# Antibody Fv variants against a MoaD/ThiS family protein

The target was a MoaD/ThiS family protein from Thermoplasmata.

Target sequence: MEVEVETREGRKKLEMPPGFTGEDLLKKLGLAPDAVIIVVDGKPVPYKEKIEGKNIRIIRVASGG

Starting Fv, with VH and VL each numbered sequentially: VH: QVQLVQSGAEVKKPGSSVKVSCKASGGSYEIYVISWVRQAPGQGLEWMGWIIFVLEKANYAQKFQGRVIITADESSNTAYMELNSLKSEDTAVYYCAKDYYDPGSDTIRLTELAMAIWGQGTMVTVSS VL: DIVLTQTPLSLPVSLGDQASISCRSSQSLVSSSGNSLLHWYLQKPGQSPKLLIYKASNRASGVPDRFSGSGSGTDFTLKISRVEAEDLGVYFCSQTKDVNSITFGAGTKLELK

A model of the two together, with the target as the first chain:
Amino acid sequence: MEVEVETREGRKKLEMPPGFTGEDLLKKLGLAPDAVIIVVDGKPVPYKEKIEGKNIRIIRVASGG
Amino acid sequence: QVQLVQSGAEVKKPGSSVKVSCKASGGSYEIYVISWVRQAPGQGLEWMGWIIFVLEKANYAQKFQGRVIITADESSNTAYMELNSLKSEDTAVYYCAKDYYDPGSDTIRLTELAMAIWGQGTMVTVSS
Amino acid sequence: DIVLTQTPLSLPVSLGDQASISCRSSQSLVSSSGNSLLHWYLQKPGQSPKLLIYKASNRASGVPDRFSGSGSGTDFTLKISRVEAEDLGVYFCSQTKDVNSITFGAGTKLELK
Repeated sequence: MEVEVETREGRKKLEMPPGFTGEDLLKKLGLAPDAVIIVVDGKPVPYKEKIEGKNIRIIRVASGG
Repeated sequence: QVQLVQSGAEVKKPGSSVKVSCKASGGSYEIYVISWVRQAPGQGLEWMGWIIFVLEKANYAQKFQGRVIITADESSNTAYMELNSLKSEDTAVYYCAKDYYDPGSDTIRLTELAMAIWGQGTMVTVSS
Repeated sequence: DIVLTQTPLSLPVSLGDQASISCRSSQSLVSSSGNSLLHWYLQKPGQSPKLLIYKASNRASGVPDRFSGSGSGTDFTLKISRVEAEDLGVYFCSQTKDVNSITFGAGTKLELK
């Protein structure tokens, strides 16, 4: 299935299997799970859970500034 | 209006443990980082650690490393701080605090997160 | 650890006075993005701390404009242009430059003469 994800670099369209998790999404994007937060429909969600929503946004976590 | 509501006061014996809860409630809110800070009677503020809520990734002040466990339960919007091997010096009010994060930002910079919303505090008394 | 030194530790005032509180850091608090990572809190008697100023000079939501923060690097000042009764309490500075060891100043008690 095609999903659209808002990232720092803009919106990206990805082909994902049905029932994909946040971890699957981050792997497709080449992002480390401990370096980002997935926000679905305005709510941060654990990356190991299925993505159940339409508005997907990736927020980076920076520890050094 | 986000509110952080903490569990009630506790009286503990030396050598025991305490677990304080911190639940976010009220209005629309997003929780990214929760910090724990304590204040002994008549003293200043002492940072204990923080947790990145949905990552369940905690970081602790070196003083508390090995004695403190900070956890989060995203499904209930609740963070926990457990302090083990209690001593009389651990008598304090324990606060949780929520980050100041602009939801329009594409990045959370941990160095820029002030403690914007504080819980009401939980008094923990350790006495023999 | 980054040490924050607040002066004075006690500041007696009359209502309507201007008040000025200093916080000095043992290390520069400037981030790679140029922000000074120093924050100010007020703790009123019997209450939890409240954020007043973040990143040296930005007022938090709902904080009156009589509060202003200034400074960069190692030397920081909180000013209250006209002290009101609700401003009494203990003011703390805090740094987040070191996310592994967040520290606070010892506090400045703003109290009536």

All structures and binding outcomes described here were computed, and none was measured.

## 1. VH Leu55Phe and Lys57Tyr

With the starting Fv as the template, VH leucine 55 was mutated to phenylalanine and VH lysine 57 to tyrosine, both in CDR-H2. The leucine rested against target Asp34, which the lysine only grazed. Applied to this binder, the pair was predicted to be highly detrimental to binding.

VH Phe55 reached target Val36 and Ile37 as well as Asp34, while VH Tyr57 found no lasting contact. These contacts did not explain so large a loss, and the template was kept.

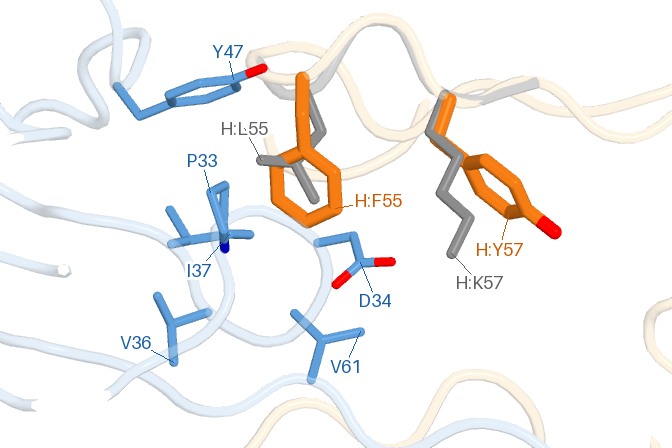
VH Leu55Phe and Lys57Tyr near target Asp34, Val36 and Ile37, with old side chains gray, new ones orange and target residues blue. Each close-up shows one of several predicted models, with close polar atoms joined by dashes; only those that persist from model to model count as bonds in the text.

## 2. VH Thr107Tyr and Arg109Gln

In CDR-H3, VH threonine 107 was mutated to tyrosine and VH arginine 109 to glutamine. The threonine lay against target Arg60, and the arginine sat near the like charge of target Arg8. This variant's affinity was estimated to be lower than the template's, and it was dropped.

VH Tyr107 touched target Arg8, Arg60 and Ala62. VH Gln109 met target Ala62 and hydrogen-bonded to the Gly64 backbone. Removing a charge repulsion would normally help, so the bulky tyrosine may have carried the cost.

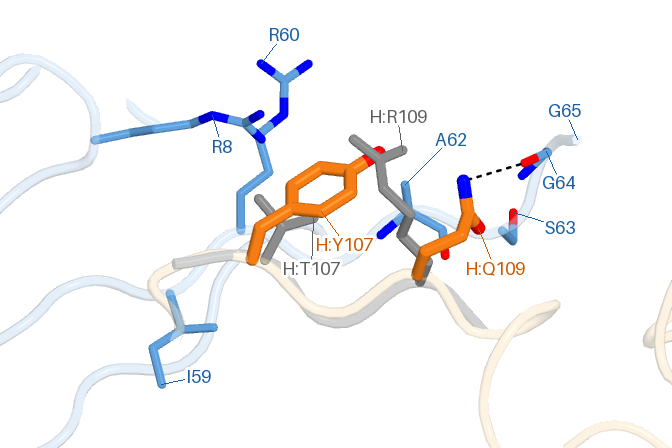
VH Thr107Tyr and Arg109Gln beside target Arg8, Arg60, Ala62 and Gly64.

## 3. VH Glu56Asp and Lys57Thr

This variant changed VH glutamate 56 to aspartate and VH lysine 57 to threonine. The glutamate had no stable target contact, and the lysine brushed target Asp34. For this binder, the mutations were predicted to hinder binding severely, and neither was kept.

The complex could not be modelled reliably. Since the old residues hardly met the target, the loss may have come through the shape of CDR-H2.

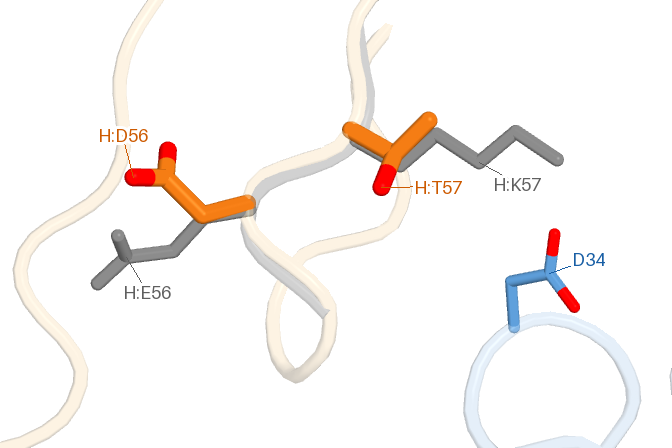
VH Glu56Asp and Lys57Thr laid onto the template's pose near target Asp34.

## 4. VH Ser105Thr and Thr107Arg

VH serine 105 was mutated to threonine and VH threonine 107 to arginine. The serine's backbone hydrogen-bonded to target Arg57, and the original threonine leaned on target Arg60. The main prediction for this pair was that it greatly weakened the interaction, so the template stayed.

No dependable binding arrangement emerged. An added positive charge near target Arg8 and Arg60 plausibly caused repulsion, although the arginine was not tested alone.

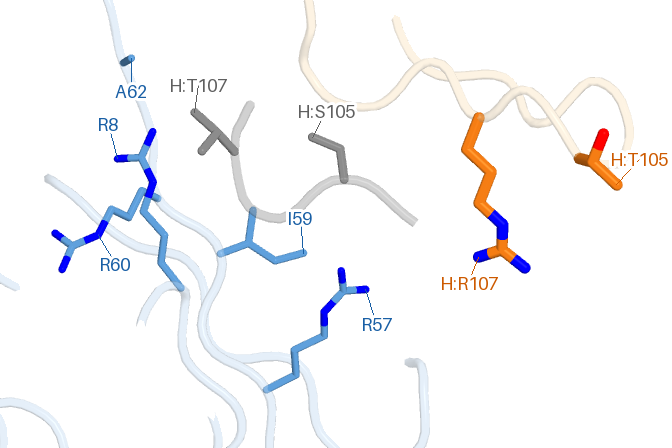
VH Ser105Thr and Thr107Arg overlaid on the template's pose, with target Arg8, Arg57 and Arg60.

## 5. VH Leu55Tyr and Asp106Gly

The mutations were VH leucine 55 to tyrosine and VH aspartate 106 to glycine. The leucine contacted target Asp34, while the aspartate touched target Arg8 and paired backbone to backbone with Arg60. Together they were predicted to be very harmful to binding and were discarded.

The Fv's placement was too uncertain to assign contacts. Glycine may have loosened the paired stretch of CDR-H3, and the tyrosine ring may have fitted poorly in CDR-H2.

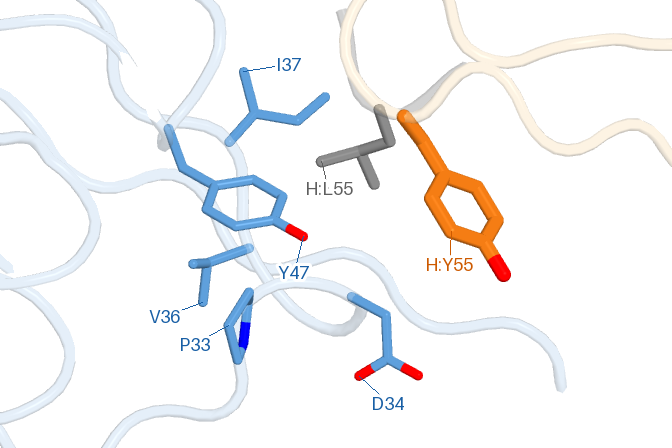
VH Leu55Tyr laid onto the template's pose among target Pro33, Asp34, Val36, Ile37 and Tyr47.

## 6. VH Tyr32Phe and Arg109Pro

VH tyrosine 32 was mutated to phenylalanine and VH arginine 109 to proline. The tyrosine, in CDR-H1, lay on target Ile37 and Pro44, and the arginine was close to target Arg8. Affinity was estimated to be far below that of the template, which was retained.

The model gave no trustworthy complex. Proline restricts the backbone and may have disturbed its neighbours, VH Ile108 and Leu110, both bonded to the target's main chain. Losing the tyrosine hydroxyl could also have mattered.

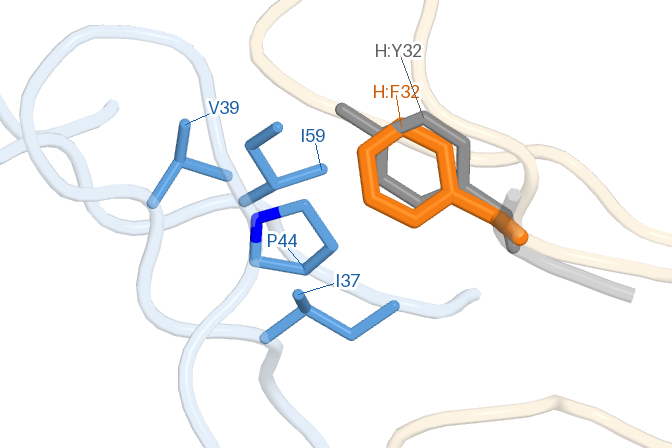
VH Tyr32Phe with target Ile37, Val39, Pro44 and Ile59.

## 7. VH Val54Ile and Leu55Phe

This variant changed VH valine 54 to isoleucine and VH leucine 55 to phenylalanine. The valine nestled against target Ile37, Pro44 and Val45, and the leucine against Asp34. In the prediction, the pair hindered binding, and it was not carried forward.

VH Ile54 traded target Ile37 for Pro46, while VH Phe55 added target Val36, Ile37 and Val61. The larger side chains may have shifted the loop on a hydrophobic patch that the smaller ones already fitted.

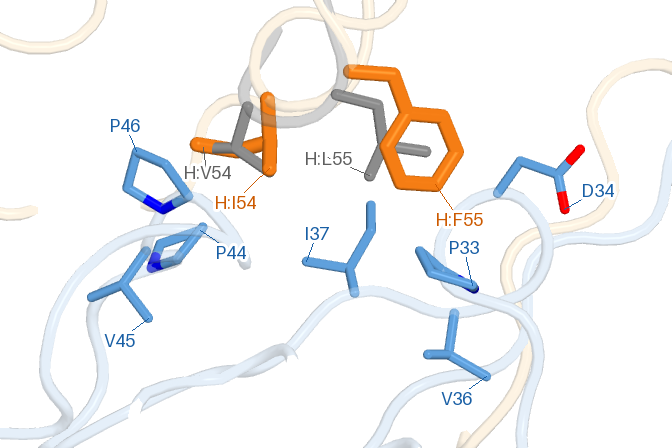
VH Val54Ile and Leu55Phe against target Asp34, Val36, Ile37 and Pro44 to Pro46.

## 8. VH Tyr29Ser and VL Asn100Ser

VH tyrosine 29 was mutated to serine in CDR-H1, and VL asparagine 100 to serine in CDR-L3. Neither old residue touched the target consistently. The thing to know about this pair was that it strengthened the modelled interaction, and the variant became the template.

The serines made no lasting contact either, but VH Glu30 now rested on target Lys43. Removing the adjacent ring may have let CDR-H1 settle closer, though either mutation could have supplied the gain.

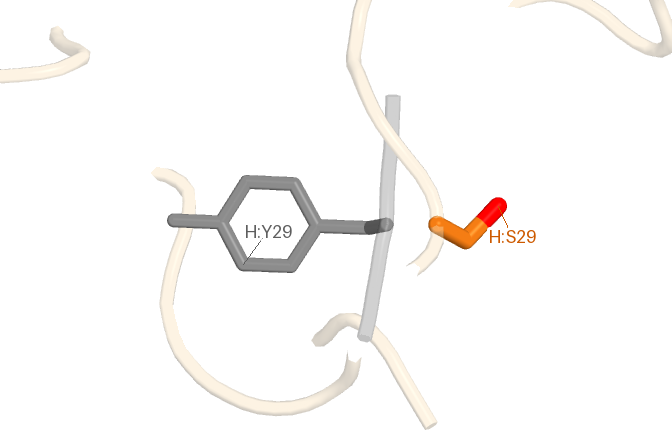
VH Tyr29Ser, with no target residue near enough to draw.

## 9. VH Ser105Pro and Thr107Tyr

VH serine 105 was mutated to proline and VH threonine 107 to tyrosine. The serine bonded through its backbone to target Arg57, and the threonine contacted target Arg60. Applied to the new template, the mutations were predicted to be strongly detrimental to binding and were dropped.

No well-defined complex was found. Proline may have distorted CDR-H3 near target Arg57, and the same tyrosine had already accompanied a loss in variant 2.

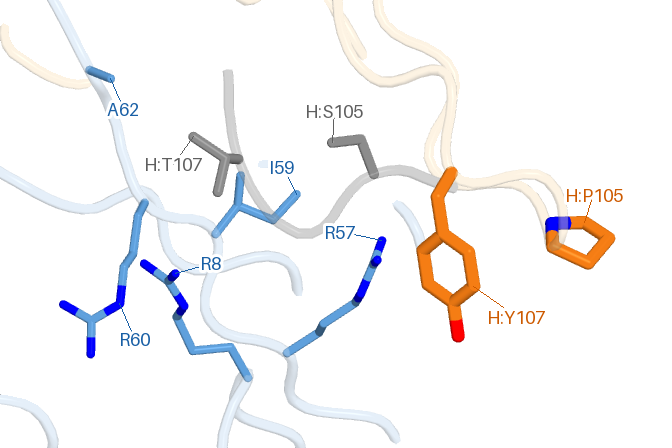
VH Ser105Pro and Thr107Tyr superimposed on the template's pose beside target Arg8, Arg57 and Arg60.

## 10. VH Asp106Val and Thr107Glu

The mutations were VH aspartate 106 to valine and VH threonine 107 to glutamate. The old residues lay against target Arg8 and Arg60, respectively. The variant's estimated affinity was lower than that of the template, which stayed in place.

VH Val106 kept the backbone pairing with target Arg60 and touched Glu6, Thr7, Arg8 and Arg57. VH Glu107 formed a salt bridge with target Arg8 but no longer rested on Arg60. VH Glu30 and Tyr32 also lost target Lys43 and Pro44, respectively, suggesting that the local gains came at the expense of the overall fit.

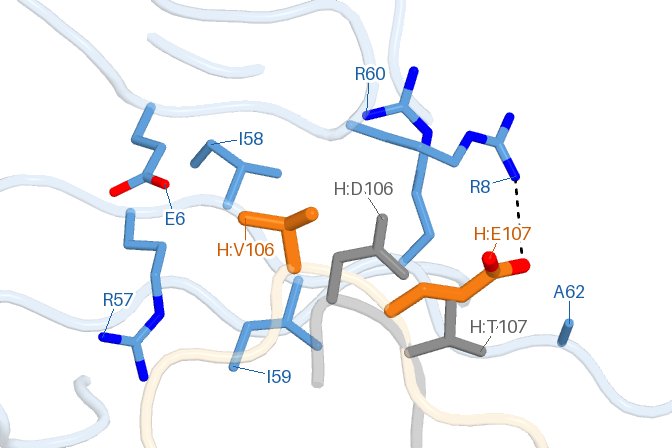
VH Asp106Val and Thr107Glu with target Glu6, Arg8, Arg57 and Arg60.

## 11. VH Tyr101Ala and Ser105Leu

In CDR-H3, VH tyrosine 101 was mutated to alanine and VH serine 105 to leucine. The tyrosine covered target Ile59, and the serine's backbone engaged target Arg57. For this binder, the pair was expected to hinder binding and was set aside.

VH Ala101 no longer held on to the target. VH Leu105 preserved the bond to target Arg57, but VH Pro103 lost its own. Removing the ring from hydrophobic target Ile59 was a likely contributor.

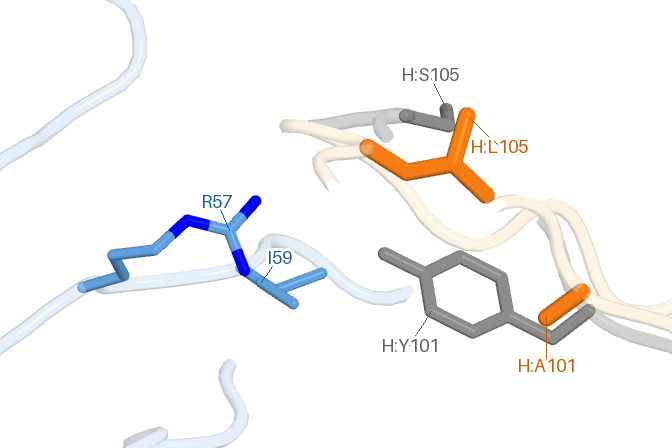
VH Tyr101Ala and Ser105Leu near target Arg57 and Ile59.

## 12. VH Lys57Arg and VL Ser32His

This variant changed VH lysine 57 to arginine and, in CDR-L1, VL serine 32 to histidine. The old residues only skimmed target Asp34 and Gly65, respectively. The upshot was that the pair left the predicted interaction about the same, and the template was unchanged.

VH Arg57 hydrogen-bonded to the backbone of target Asp34, and VL His32 lay on target Gly65. These peripheral contacts perhaps gained little over contact with water.

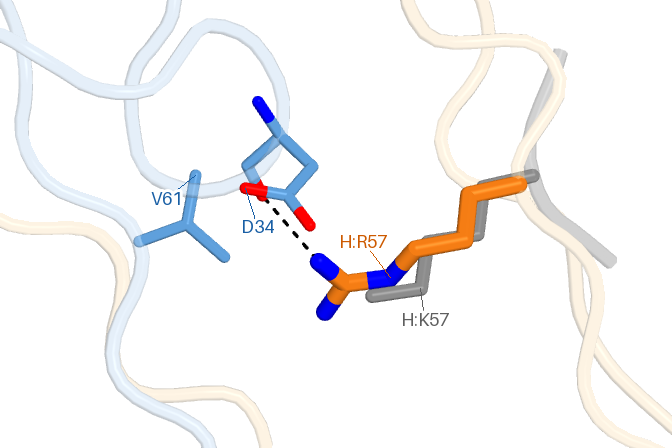
VH Lys57Arg with target Asp34 and Val61.

## 13. VH Leu55Tyr and Thr111Gln

VH leucine 55 was mutated to tyrosine and VH threonine 111 to glutamine. In this template the leucine touched target Asp34 and Ile37, while the threonine, in CDR-H3, grazed target Ser63 to Gly65. The combination was predicted to be detrimental to binding and was not adopted.

VH Tyr55 hydrogen-bonded to the backbone of target Pro33 and Val36 and reached Tyr47. VH Gln111 paired its backbone with that of target Ser63, while VH Glu30 lost target Lys43. Every variant with a ring at VH position 55 had fared worse, suggesting that its bulk outweighed the added contacts.

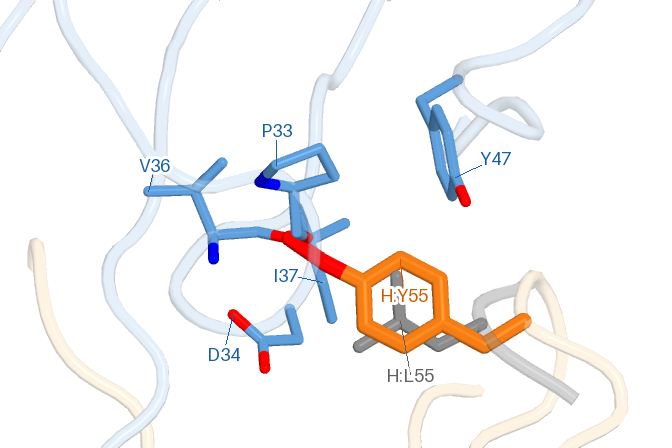
VH Leu55Tyr beside target Pro33, Asp34, Val36, Ile37 and Tyr47.

## 14. VH Ser105Glu and Asp106Trp

The mutations were VH serine 105 to glutamate and VH aspartate 106 to tryptophan. The old residues bonded through their backbones to target Arg57 and Arg60, respectively, and the aspartate also touched target Arg8. Affinity was estimated to be close to that of the template, which was kept.

VH Glu105 lost the bond to target Arg57. VH Trp106 retained its backbone pairing and spread over target Glu6, Thr7, Arg8 and Arg57. The gain and the loss may have cancelled.

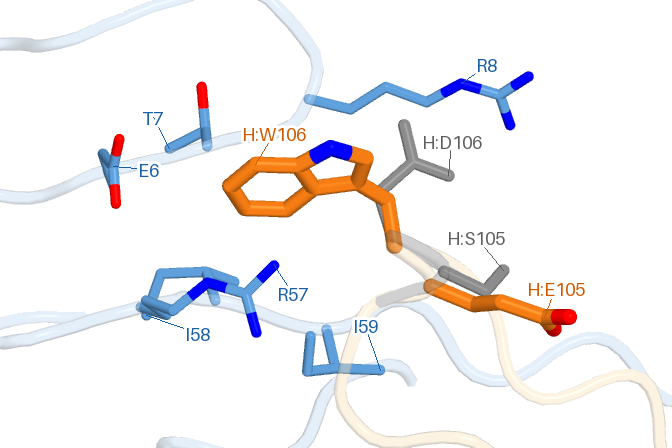
VH Ser105Glu and Asp106Trp near target Glu6, Thr7, Arg8 and Arg57.

## 15. VH Tyr32Trp and Ser105Ala

VH tyrosine 32 was mutated to tryptophan and VH serine 105 to alanine. The tyrosine sat on target Ile37 and Pro44, and the serine's main chain bonded to target Arg57. For this Fv, the mutations hindered predicted binding, and neither was retained.

VH Ala105 kept the bond and VH Trp32 added target Val39, but VH Tyr101 came off target Ile59. The larger ring may have displaced that contact, which had also disappeared in variant 11.

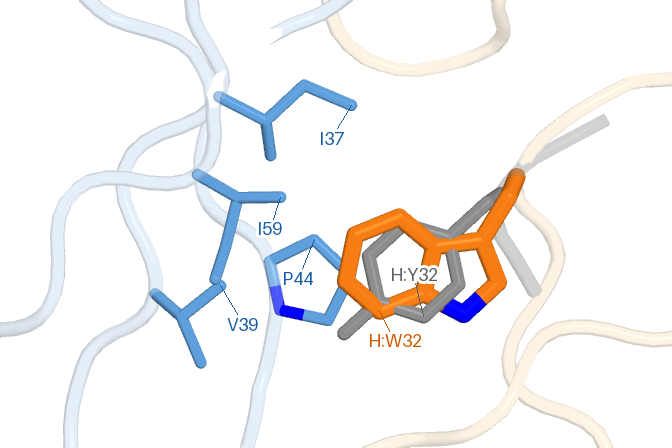
VH Tyr32Trp against target Ile37, Val39, Pro44 and Ile59.

## 16. VH Leu110Thr and VL Val99Ser

This variant changed VH leucine 110 to threonine in CDR-H3 and VL valine 99 to serine in CDR-L3. The leucine contacted target Val61 and Ser63 and paired with the Ala62 backbone, while the valine just reached target Ser63. What mattered about this pair was that it sharply weakened the computed interaction, so it was discarded.

The Fv could not be placed with confidence. Both mutations replaced hydrophobic side chains with smaller polar ones, and poorer cover of target Val61 was a plausible cause.

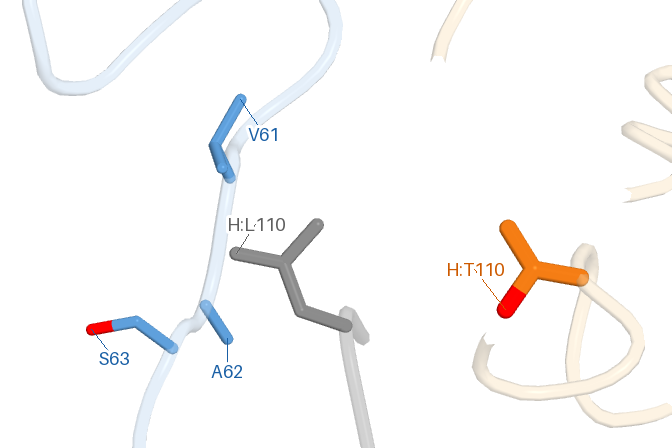
VH Leu110Thr laid onto the template's pose by target Val61, Ala62 and Ser63.

## 17. VH Thr111Ala and VL Leu37Val

VH threonine 111 was mutated to alanine and VL leucine 37 to valine. The threonine lightly touched target Ser63 to Gly65, and the leucine, in CDR-L1, had no persistent target contact. Applied to this binder, the pair was predicted to be beneficial for binding, and the variant became the template.

VH Ala111 and Leu110 both formed main-chain hydrogen bonds with target Ser63, and the alanine rested on target Gly64. VL Ser32 also bonded to that glycine's backbone. The smaller side chains may have made room for the target's C-terminal tail, although their effects were not separated.

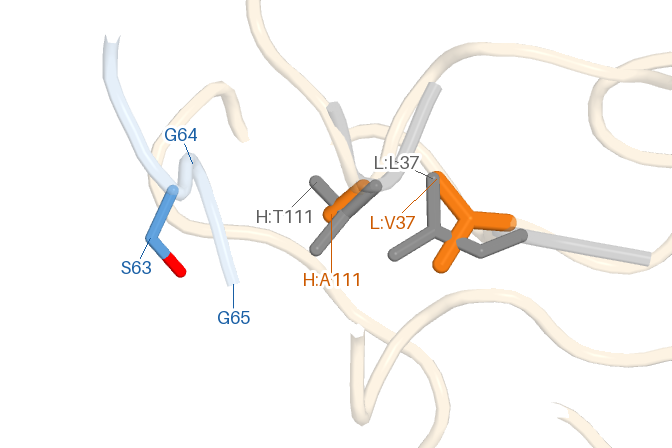
VH Thr111Ala and VL Leu37Val with target Ser63, Gly64 and Gly65.

## The final design and what the predictions favored

Variant 17 was the best design overall, with better predicted binding than the starting Fv. It carried VH Tyr29Ser and Thr111Ala together with VL Leu37Val and Asn100Ser.

Final sequence: VH: QVQLVQSGAEVKKPGSSVKVSCKASGGSSEIYVISWVRQAPGQGLEWMGWIIFVLEKANYAQKFQGRVIITADESSNTAYMELNSLKSEDTAVYYCAKDYYDPGSDTIRLAELAMAIWGQGTMVTVSS VL: DIVLTQTPLSLPVSLGDQASISCRSSQSLVSSSGNSVLHWYLQKPGQSPKLLIYKASNRASGVPDRFSGSGSGTDFTLKISRVEAEDLGVYFCSQTKDVSSITFGAGTKLELK

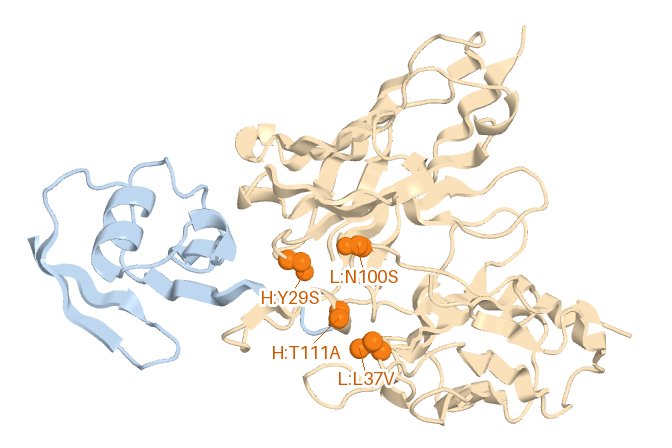
The final complex, with the target pale blue, the Fv pale orange and side chains that differ from the start as orange spheres.

The predictions favored a CDR-H3 that ran along the target's last strand and into its tail. VH Asp106, Ile108, Leu110 and Ala111 paired with the backbone of target Arg60, Ala62 and Ser63, while the main chain of VH Pro103 to Ser105 held target Arg57. Large hydrophobic side chains were preferred alongside, with VH Tyr101 and Ile108 on target Ile59 and VH Leu110 on target Val61. Smaller residues at VH 111 and VL 37 were jointly favored at the tail, where VL Ser32 and Lys97 met the terminal glycines.

On the patch around target Ile37 and Pro44, the predictions favored tyrosine at VH 32 and modest aliphatic residues at VH 54 and 55. Serines at VH 29 and VL 100 helped as a pair without steady contacts of their own.

Changes to avoid, each inferred from paired mutations, were aromatic rings at VH 55, proline or glycine substitutions in the bonded stretch of CDR-H3, bulky or charged replacements for VH Thr107, and shrinking VH Tyr101 or Leu110. Extra contacts from larger side chains did not improve predicted binding in any variant.